User: The target is 2-amino-4-hydroxy-6-hydroxymethyldihydropteridine pyrophosphokinase from Bacteroides graminisolvens.

Target sequence: MNTCIICLGSNDGREQNLQLARERLTEIYPSVRFSEAYLTAAEGLQNPSPFLNQVAVVHTRQTAHEVRATLKELEREAGRLPAHKQLEVIKLDADLLQFNDRVLKPADMQRSYVQRGMAQVMTNE

Starting antibody Fv: VH: QVQLQESGPGLVKPSQTLSLTCSFSGFSEPEGIFADGWIRQPSGKGLEWLAYIPTVDIKFYNPSLKSRLTISKDTSKNQVSLKITSVTAADTAVYFCARRTTTGLRYWGQGTLVTVSS VL: DIQMTQSTSSLSASVGDRVTITCRASQRIGIYLAWYQQKPGKAVKLLIYYADNLESGVPSRFSGSGSGTDYTLTISSLQQEDFATYFCQQLDLKNSTFGQGTKLEIK

Predicted complex (target, then binder):
């Protein structure tokens, strides 16, 4: 079983799109655990809309490539279009941050809301 | 090459406070380090987890010892510390520091013996 | 709180044997279990994480299994360097309890 740390993010339809993501991830990955959601300011964007972020942990037999493909499809289901890139509208980002002991996105892993979310998903309820 | 080095008093008298420090070196980014921790082992006995301090300042303590434990970190010195108040002979043990990734306690020090004796 | 029990405190085996060490949680912990090896004079070593994932650099003769309350560490062909004490640990940050340990002695 492979362990995946995933970060979900949205700056447009935030609550609705994170709810969609949680429901879809639960259907695909029954083991999934979610942190609380965290509102953060936009960084490096001209669009000032804040992000709602949420950490998930998933255990799966899928490879990192297969997990990324699943997350990409989830982004498309949330209505992500190429035109949104220029408007800096992020209906859903679903990023694989870590796969087993491999940190794939080290800058994202250092963010305080990711670390808080990880602490939440690494406890029993 | 990563190193964890425990530093402690060796000998502590009953009722005093035991203070331990762990220094980290040789860690390069990205390491996936999630938390620092302390574990102890009395002679001939098993491992007992004492505390974790994650990258964010949220502290977790072994519930049976919580009232006597304080974990802290000094990011500028790359150190984590543990204090145990009101020590007794039951606190005589080898004390290990360790670094936790999301997968477990991946990095361990060699341990330092602390003896509580009058 | 969750108790981790290793019912066998000591186990003897010969080089080449298949060895199984068991661990039981008092409540379901799913896959949130790790295995460690302790040798005298050496740092404790993580072997298995999330019940069945082999840590990088650990020989492939080590394997783990379990997903509920009952977990095993298996050494498929025991080597002389494998005599040590083996501990299971639940991975909950709030109370990361260890089993009592199983000392593996070579005949």
């Amino acid at each position: 079983m492979n362990t995946c740390i995933i970060c979900l993010g949205s700056n447009d339809g935030r609550e609705q799109n994170l709810q969609l993501a949680r429901e879809r991830l639960t259907e695909i990955y029954p083991s999934v655990r979610f942190s609380e959601a965290y509102l953060t300011a936009a960084e490096g964007l001209q669009n000032p809309s804040p992000f709602l972020n949420q950490v998930a942990v998933v255990h799966t037999r899928q490879t990192a490539h297969e997990v990324r493909a699943t997350l990409k499809e989830l982004e498309r289901e949330a209505g992500r279009l190429p035109a949104h890139k220029q408007l800096e509208v992020i209906k859903l980002d679903a990023d694989l941050l870590q796969f087993n002991d491999r940190v794939l996105k080290p800058a994202d892993m250092q963010r305080s809301y990711v670390q808080r979310g990880m602490a939440q998903v690494m406890t029993n309820e | 090459q990563v190193q964890l080095q425990e530093s402690g008093p060796g000998l502590v008298k009953p009722s005093q406070t035991l203070s331990l420090t762990c220094s980290f070196s040789g860690f390069s980014e990205p390491e996936g380090i999630f938390a620092d921790g302390w574990i102890r082992q009395p002679s001939g006995k098993g491992l007992e987890w004492l505390a974790y301090i994650p990258t964010v300042d949220i502290k977790f303590y072994n519930p049976s010892l919580k009232s006597r434990l304080t974990i802290s970190k000094d990011t500028s010195k790359n150190q984590v510390s543990l204090k145990i108040t009101s020590v007794t002979a039951a606190d005589t043990a080898v004390y290990f520091c360790a670094r936790r990734t999301t997968t477990g306690l991946r990095y361990w020090g060699q341990g330092t013996l602390v003896t509580v004796s009058s | 709180d969750i108790q981790m029990t290793q019912s066998t405190s000591s186990l003897s085996a010969s080089v080449g044997d298949r060895v199984t060490i068991t661990c039981r949680a008092s409540q379901r912990i799913g896959i949130y279990l790790a295995w460690y090896q302790q040798k005298p004079g050496k740092a404790v070593k993580l072997l298995i994480y999330y019940a069945d994932n082999l840590e990088s650099g650990v020989p492939s003769r080590f394997s783990g299994s379990g997903s509920g309350t009952d977990y095993t560490l298996t050494i498929s062909s025991l080597q002389q360097e494998d005599f040590a004490t083996y501990f299971c640990q639940q991975l909950d940050l709030k109370n990361s309890t260890f089993g009592q340990g199983t000392k593996l002695e070579i005949k």

All structures and binding effects here are computed estimates that experiments would have to confirm.

What does H:Gly32Met do to the binder's affinity for the target?

Expert: It lowers the predicted affinity. With each chain numbered sequentially, H: and L: marking the antibody's heavy and light chains and target residues unprefixed, H:Gly32 in CDR-H1 only grazes Val103. The methionine cannot be placed reliably, but the loop may need glycine's small size or flexibility.

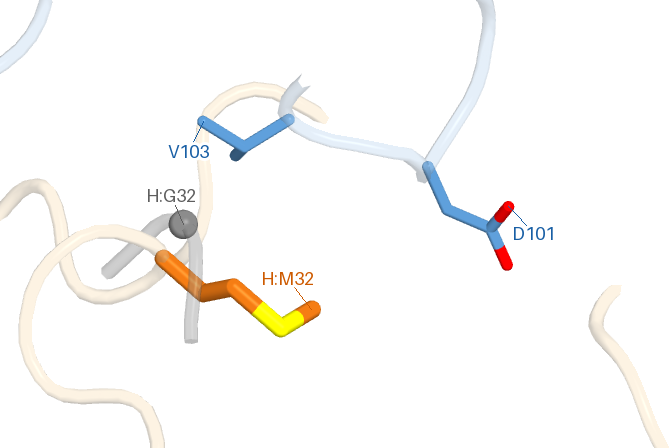
H:Gly32Met near Asp101 and Val103, with the old side chain gray, the new one orange and target residues blue. These views use one predicted model apiece and draw its polar contacts as dashes; only those that persist from model to model count as bonds in the text.

User: For binding to the target, is the L:Asp92Tyr variant an upgrade or a downgrade?

Expert: A large predicted downgrade. L:Asp92 in CDR-L3 rests against Thr123 and Asn124 and hydrogen-bonds to the Asn124 backbone. Tyrosine's position is uncertain, though a bulky ring would plausibly struggle to reproduce that short-range bond.

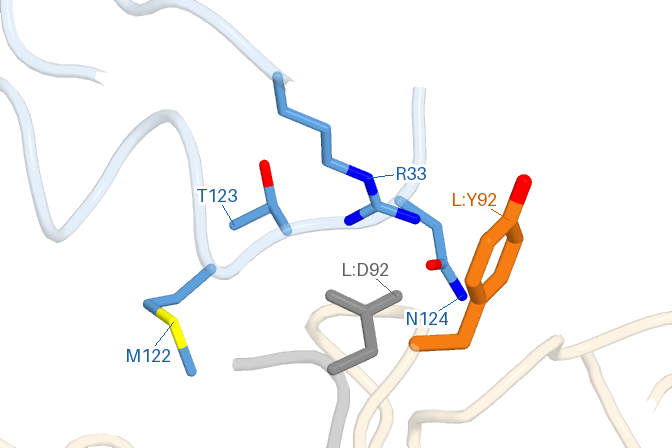
L:Asp92Tyr laid onto the parent's pose, near Arg33, Thr123 and Asn124.

User: Does L:Tyr32Glu improve complementarity at the interface?

Expert: No, modelled binding worsens. L:Tyr32 in CDR-L1 both packs against and hydrogen-bonds to Arg33 and His59. Glutamate has no dependable pose, and the result suggests that a negative charge near Arg33 cannot replace the ring and its hydroxyl.

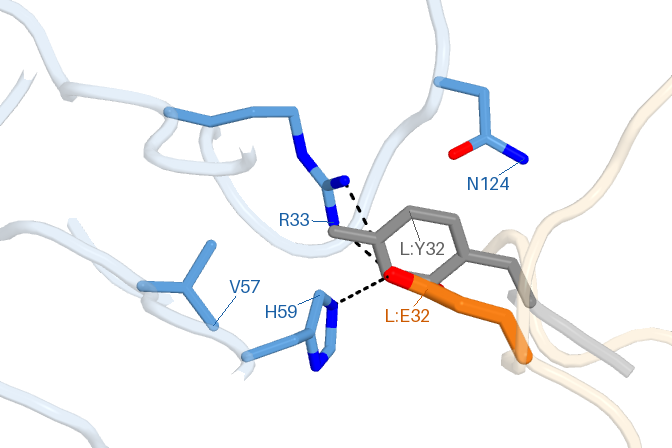
L:Tyr32Glu beside Arg33 and His59.

User: Tell me plainly whether H:Thr103Glu helps or harms binding.

Expert: It harms predicted binding badly. H:Thr103 in CDR-H3 merely brushes Asn100, too little to explain the drop. Repulsion from nearby Asp101 is possible, but the glutamate's contacts are unresolved.

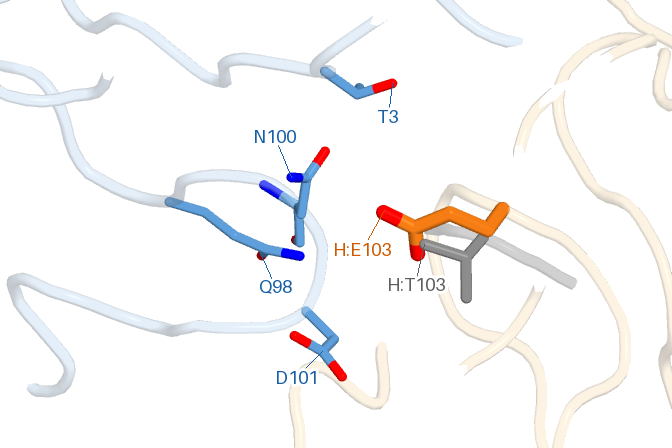
H:Thr103Glu near Asn100 and Asp101.

User: How is the thermodynamic favourability of binding affected by H:Thr102Tyr?

Expert: It is computed to go down sharply. H:Thr102 in CDR-H3 hydrogen-bonds to Gln98, on a target strand. The variant gives no trustworthy structure; tyrosine may simply be too large for this site.

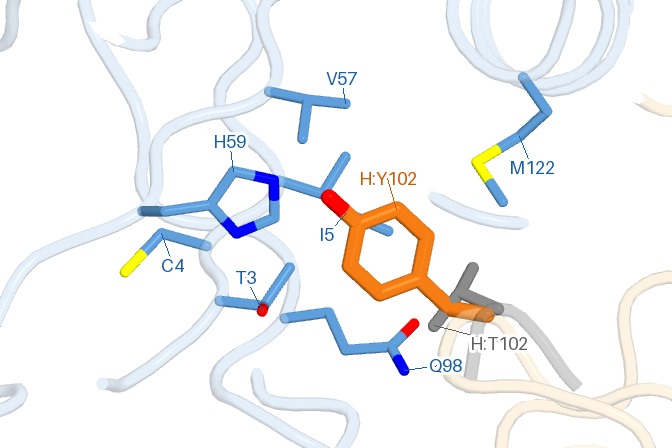
H:Thr102Tyr among Thr3, Ile5, His59 and Gln98.

User: Do H:Thr102Arg, L:Tyr32Asn and L:Tyr50Phe together strengthen binding?

Expert: No, predicted binding gets much weaker. This step alters the partner of Gln98, the ring against Arg33 and His59, and the CDR-L2 tyrosine lying on Thr3. None of the replacements is placed with confidence, and their effects cannot be separated.

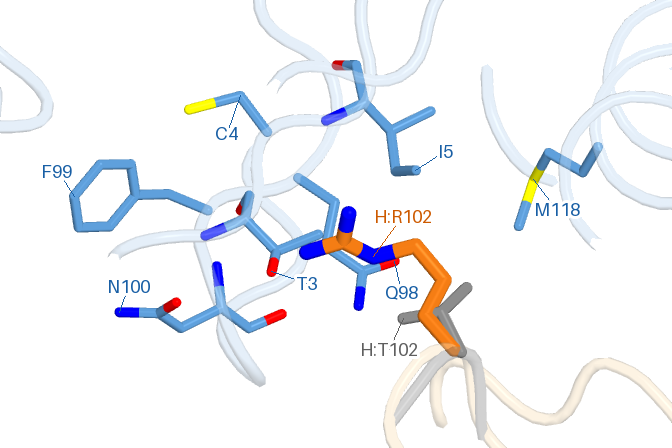
H:Thr102Arg laid onto the parent's pose, near Thr3, Ile5 and Gln98.

User: What does H:Phe34Tyr do to affinity?

Expert: It lowers the computed affinity. H:Phe34 in CDR-H1 sits against Met118 and Ala119, a nonpolar patch on a helix. The new contacts are uncertain, but burying a hydroxyl there could cost hydration without supplying a hydrogen bond in return.

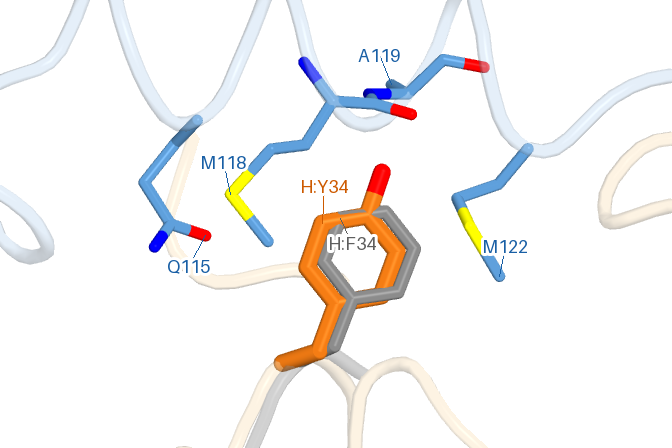
H:Phe34Tyr beside Met118, Ala119 and Met122.

User: Is the H:Arg106Lys variant an upgrade or a downgrade?

Expert: A predicted upgrade, and it becomes the parent sequence. H:Arg106 in CDR-H3 forms a salt bridge with Asp101, whereas lysine hardly reaches that residue in this model. Meanwhile, L:Lys94 gains a salt bridge to Glu125, so the benefit may come from an adjustment elsewhere in the interface.

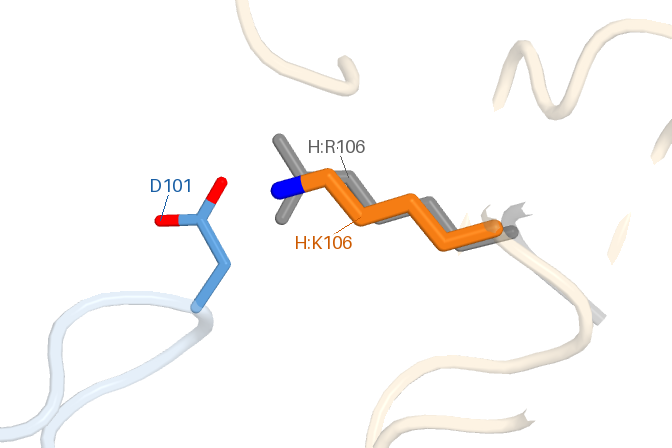
H:Arg106Lys near Asp101.

User: Does L:Asp92Gly improve complementarity with the target?

Expert: No, binding is expected to worsen greatly. The pose is uncertain, but glycine has no side chain to pack against Thr123 and Asn124 or bond to the latter's backbone. Since tyrosine also fares badly, aspartate's particular size and polarity appear to matter.

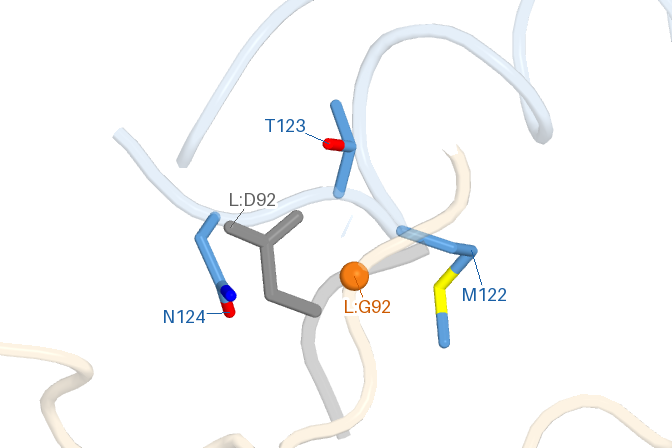
L:Asp92Gly beside Met122, Thr123 and Asn124.

User: Tell me plainly whether combining H:Val56Ile, H:Phe60Ser and L:Tyr32Arg helps or harms.

Expert: It harms modelled binding severely. In the parent's CDR-H2, H:Val56 lies against Gln115 and Arg116, and H:Phe60 skims Ala119 and Thr123. L:Tyr32 still hydrogen-bonds to Arg33 and His59. An arginine there might repel Arg33, but with three mutations and no reliable pose, the cause stays open.

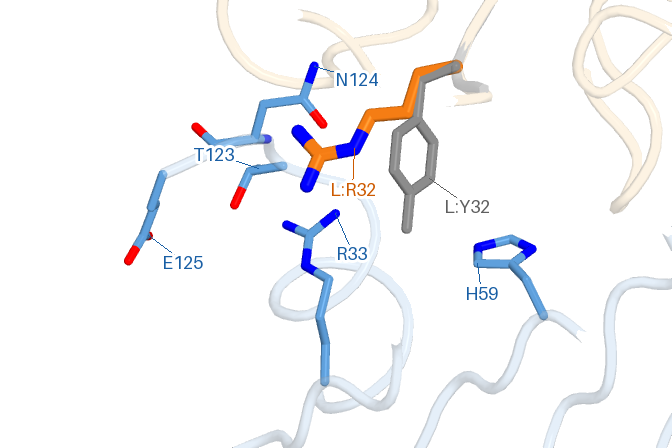
L:Tyr32Arg laid onto the parent's pose, near Arg33 and His59.

User: How does L:Lys94Tyr affect the thermodynamic favourability of binding?

Expert: It goes down steeply in the prediction. L:Lys94 in CDR-L3 contacts Thr123 and pairs with Glu125. Tyrosine's placement is unclear, but a neutral side chain cannot keep that salt bridge, which may account for the loss.

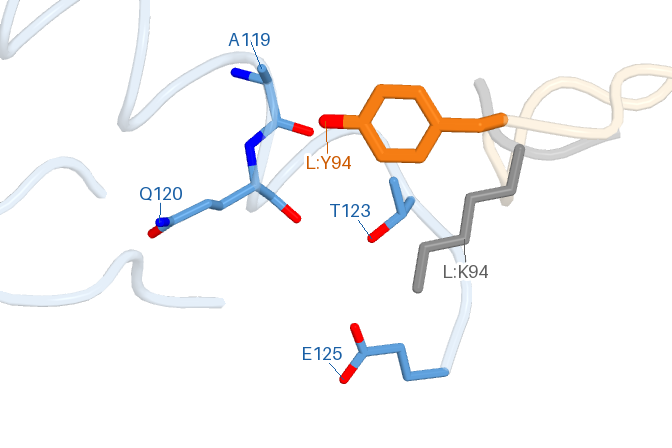
L:Lys94Tyr laid onto the parent's pose, near Thr123 and Glu125.

User: Do H:Ile58Leu, L:Ile29Trp and L:Leu91Met strengthen binding?

Expert: No, computed binding gets far weaker. The original contacts are all faint: H:Ile58 in CDR-H2 with Arg116 and Ala119, L:Ile29 in CDR-L1 with Asn124, and L:Leu91 in CDR-L3 with Met122. These do not explain the drop, and the variant has no dependable structure. Disturbed packing within the loops is one possibility.

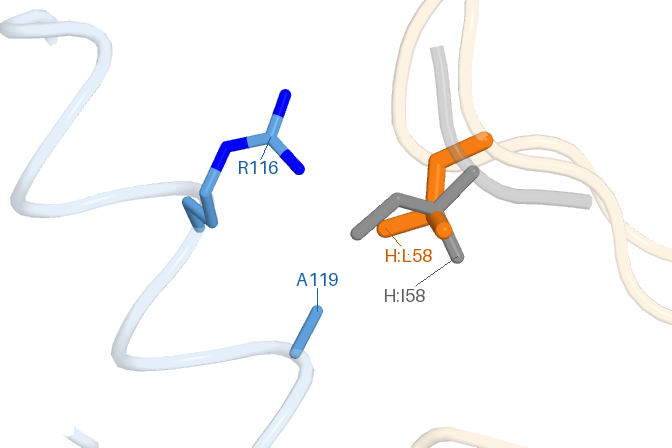
H:Ile58Leu laid onto the parent's pose, near Arg116 and Ala119.

User: What does H:Ile33Phe do to affinity for the target?

Expert: It raises predicted affinity greatly, and joins H:Arg106Lys in the parent sequence. H:Ile33 in CDR-H1 has no consistent target contact, while phenylalanine lies across Met118, Ala119 and Met122. Flexible methionines pack well around aromatic rings, and alanine leaves room, which probably explains the gain. It comes even though H:Phe34 loses its contacts with that patch and H:Thr102 loses its bond to Gln98.

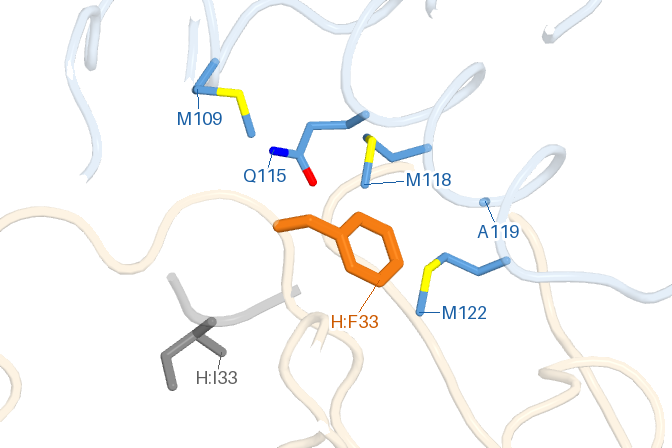
H:Ile33Phe near Met118, Ala119 and Met122, with the old binder laid onto the new pose.

User: Is H:Pro54Thr an upgrade or a downgrade for binding?

Expert: An upgrade in the model, so it is carried forward. Neither residue at this CDR-H2 position touches the target steadily, so contacts offer no explanation. Removing proline's backbone constraint may let the loop settle more favourably.

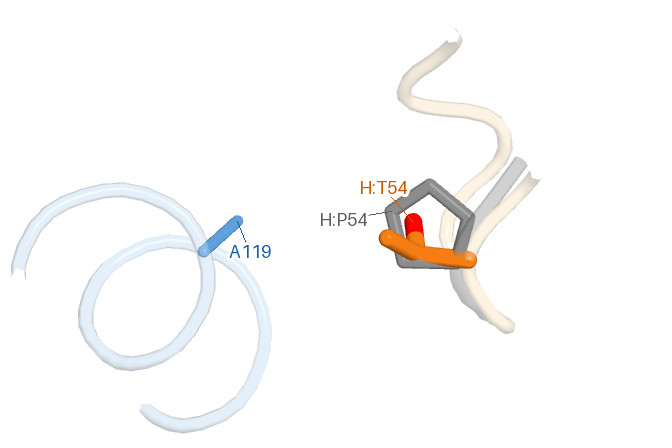
H:Pro54Thr shown with Ala119.

User: Does L:Leu93His improve complementarity at the interface?

Expert: No, predicted binding is far worse. L:Leu93 in CDR-L3 packs against Met122, and their backbones share a hydrogen bond. Histidine instead contacts and hydrogen-bonds to Glu125. Its neighbour L:Asp92 gains a salt bridge to Arg33 but loses its Thr123 packing and Asn124 backbone bond, while L:Asn53 adds packing against Met1. The new contacts apparently cannot make up for the loosened hold on Met122 through Asn124.

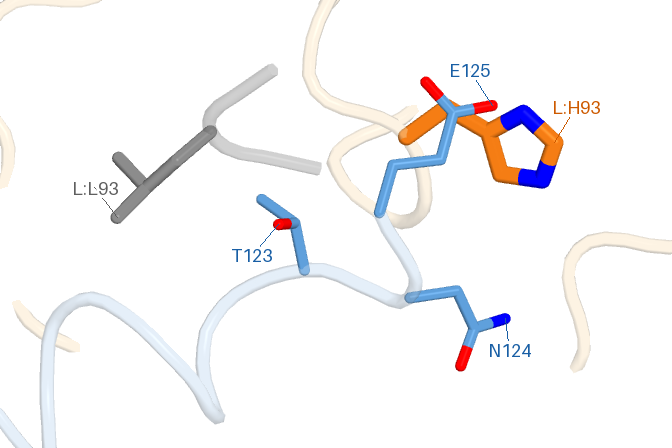
L:Leu93His near Thr123, Asn124 and Glu125, with the old binder laid onto the new pose.

User: Tell me plainly whether L:Tyr50Thr, L:Gln90Tyr and L:Asp92Phe together help or harm.

Expert: They harm computed binding heavily. L:Tyr50 covers Thr3 and His59, whereas threonine bonds to the Met1 backbone. Neither L:Gln90 nor its replacement in CDR-L3 makes steady contact, and L:Phe92 leans on Arg33 instead of Thr123 and Asn124.

Elsewhere, H:Arg100 gains a bond to the Met122 backbone, and H:Thr102 picks up Asn100 and Met122. However, L:Leu93 loses its backbone bond to Met122, H:Ile58 its packing against Arg116, and L:Tyr32 its packing against Arg33. The result fits the earlier losses at L:Asp92, though this step does not isolate that mutation.

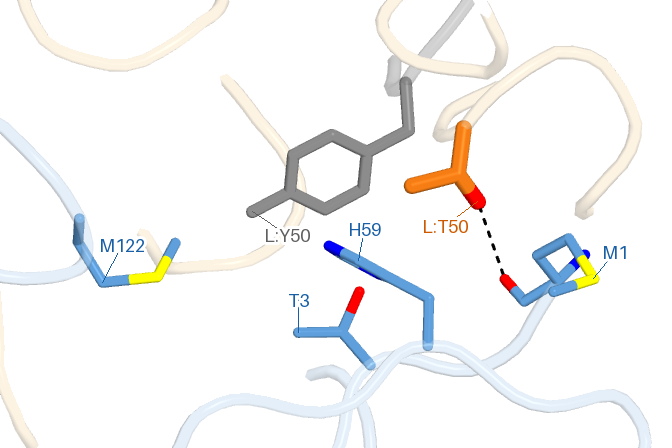
L:Tyr50Thr near Met1, Thr3 and His59.

User: How is the favourability of binding affected by H:Thr55Gln, H:Thr102Ile and H:Thr103Leu?

Expert: It is predicted to go up, and all three enter the parent sequence. In CDR-H2, H:Gln55 keeps threonine's hydrogen bond to Gln115 and adds packing against it. H:Thr102 only skims Gln98, Asn100, Met118 and Met122, whereas isoleucine nestles against Thr3, Ile5, Gln98 and Asn100. H:Leu103 reaches Asp101 where threonine has no steady contact, and L:Tyr32 regains a hydrogen bond to Arg33. Moderately larger, uncharged side chains seem to fill spare room, but no single mutation can take the credit.

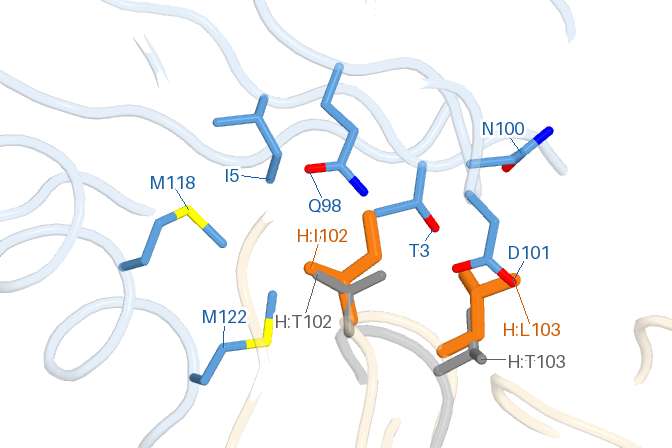
H:Thr102Ile and H:Thr103Leu near Thr3, Ile5, Gln98, Asn100 and Asp101.

User: Which design ranks highest, and what does this target want from a binder?

Expert: The best design carries H:Ile33Phe, H:Pro54Thr, H:Thr55Gln, H:Thr102Ile, H:Thr103Leu and H:Arg106Lys, with the light chain unchanged. Its predicted binding is far better than the starting design's, and its interface is modelled with confidence.

Final sequence: VH: QVQLQESGPGLVKPSQTLSLTCSFSGFSEPEGFFADGWIRQPSGKGLEWLAYITQVDIKFYNPSLKSRLTISKDTSKNQVSLKITSVTAADTAVYFCARRTILGLKYWGQGTLVTVSS VL: DIQMTQSTSSLSASVGDRVTITCRASQRIGIYLAWYQQKPGKAVKLLIYYADNLESGVPSRFSGSGSGTDYTLTISSLQQEDFATYFCQQLDLKNSTFGQGTKLEIK

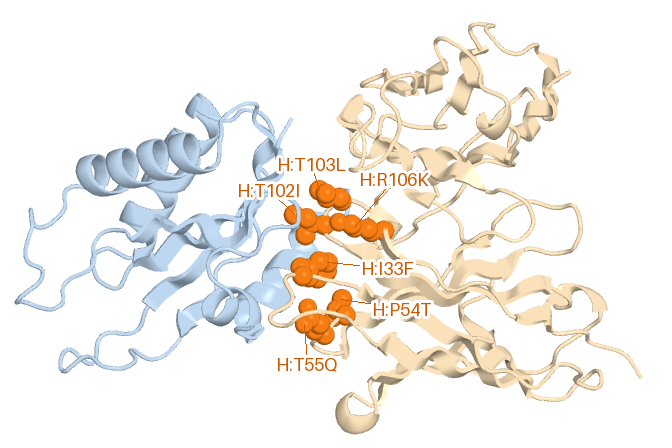
The whole final complex, with the target pale blue, the binder pale orange and side chains that differ from the start as orange spheres.

On the heavy chain, the predictions favour an aromatic ring, H:Phe33, against the helical patch at Met118 and Ala119. As a group, they favour aliphatic H:Ile102 on the strands, H:Leu103 beside Asp101 and polar H:Gln55 at Gln115. They also prefer H:Thr54 to proline, and lysine to arginine at H:106, where it forms a salt bridge with Asp101 in the final model.

On the light chain, they favour keeping L:Tyr32 against Arg33 and His59, with L:Tyr50 alongside on Thr3. Short, acidic L:Asp92, nonpolar L:Leu93 and basic L:Lys94 hold Met122 through Asn124 by packing and by hydrogen bonds to the target's backbone.

The predictions argue against replacing those three CDR-L3 residues or L:Tyr32, and against methionine at H:32, tyrosine at H:34 or H:102, and glutamate at H:103.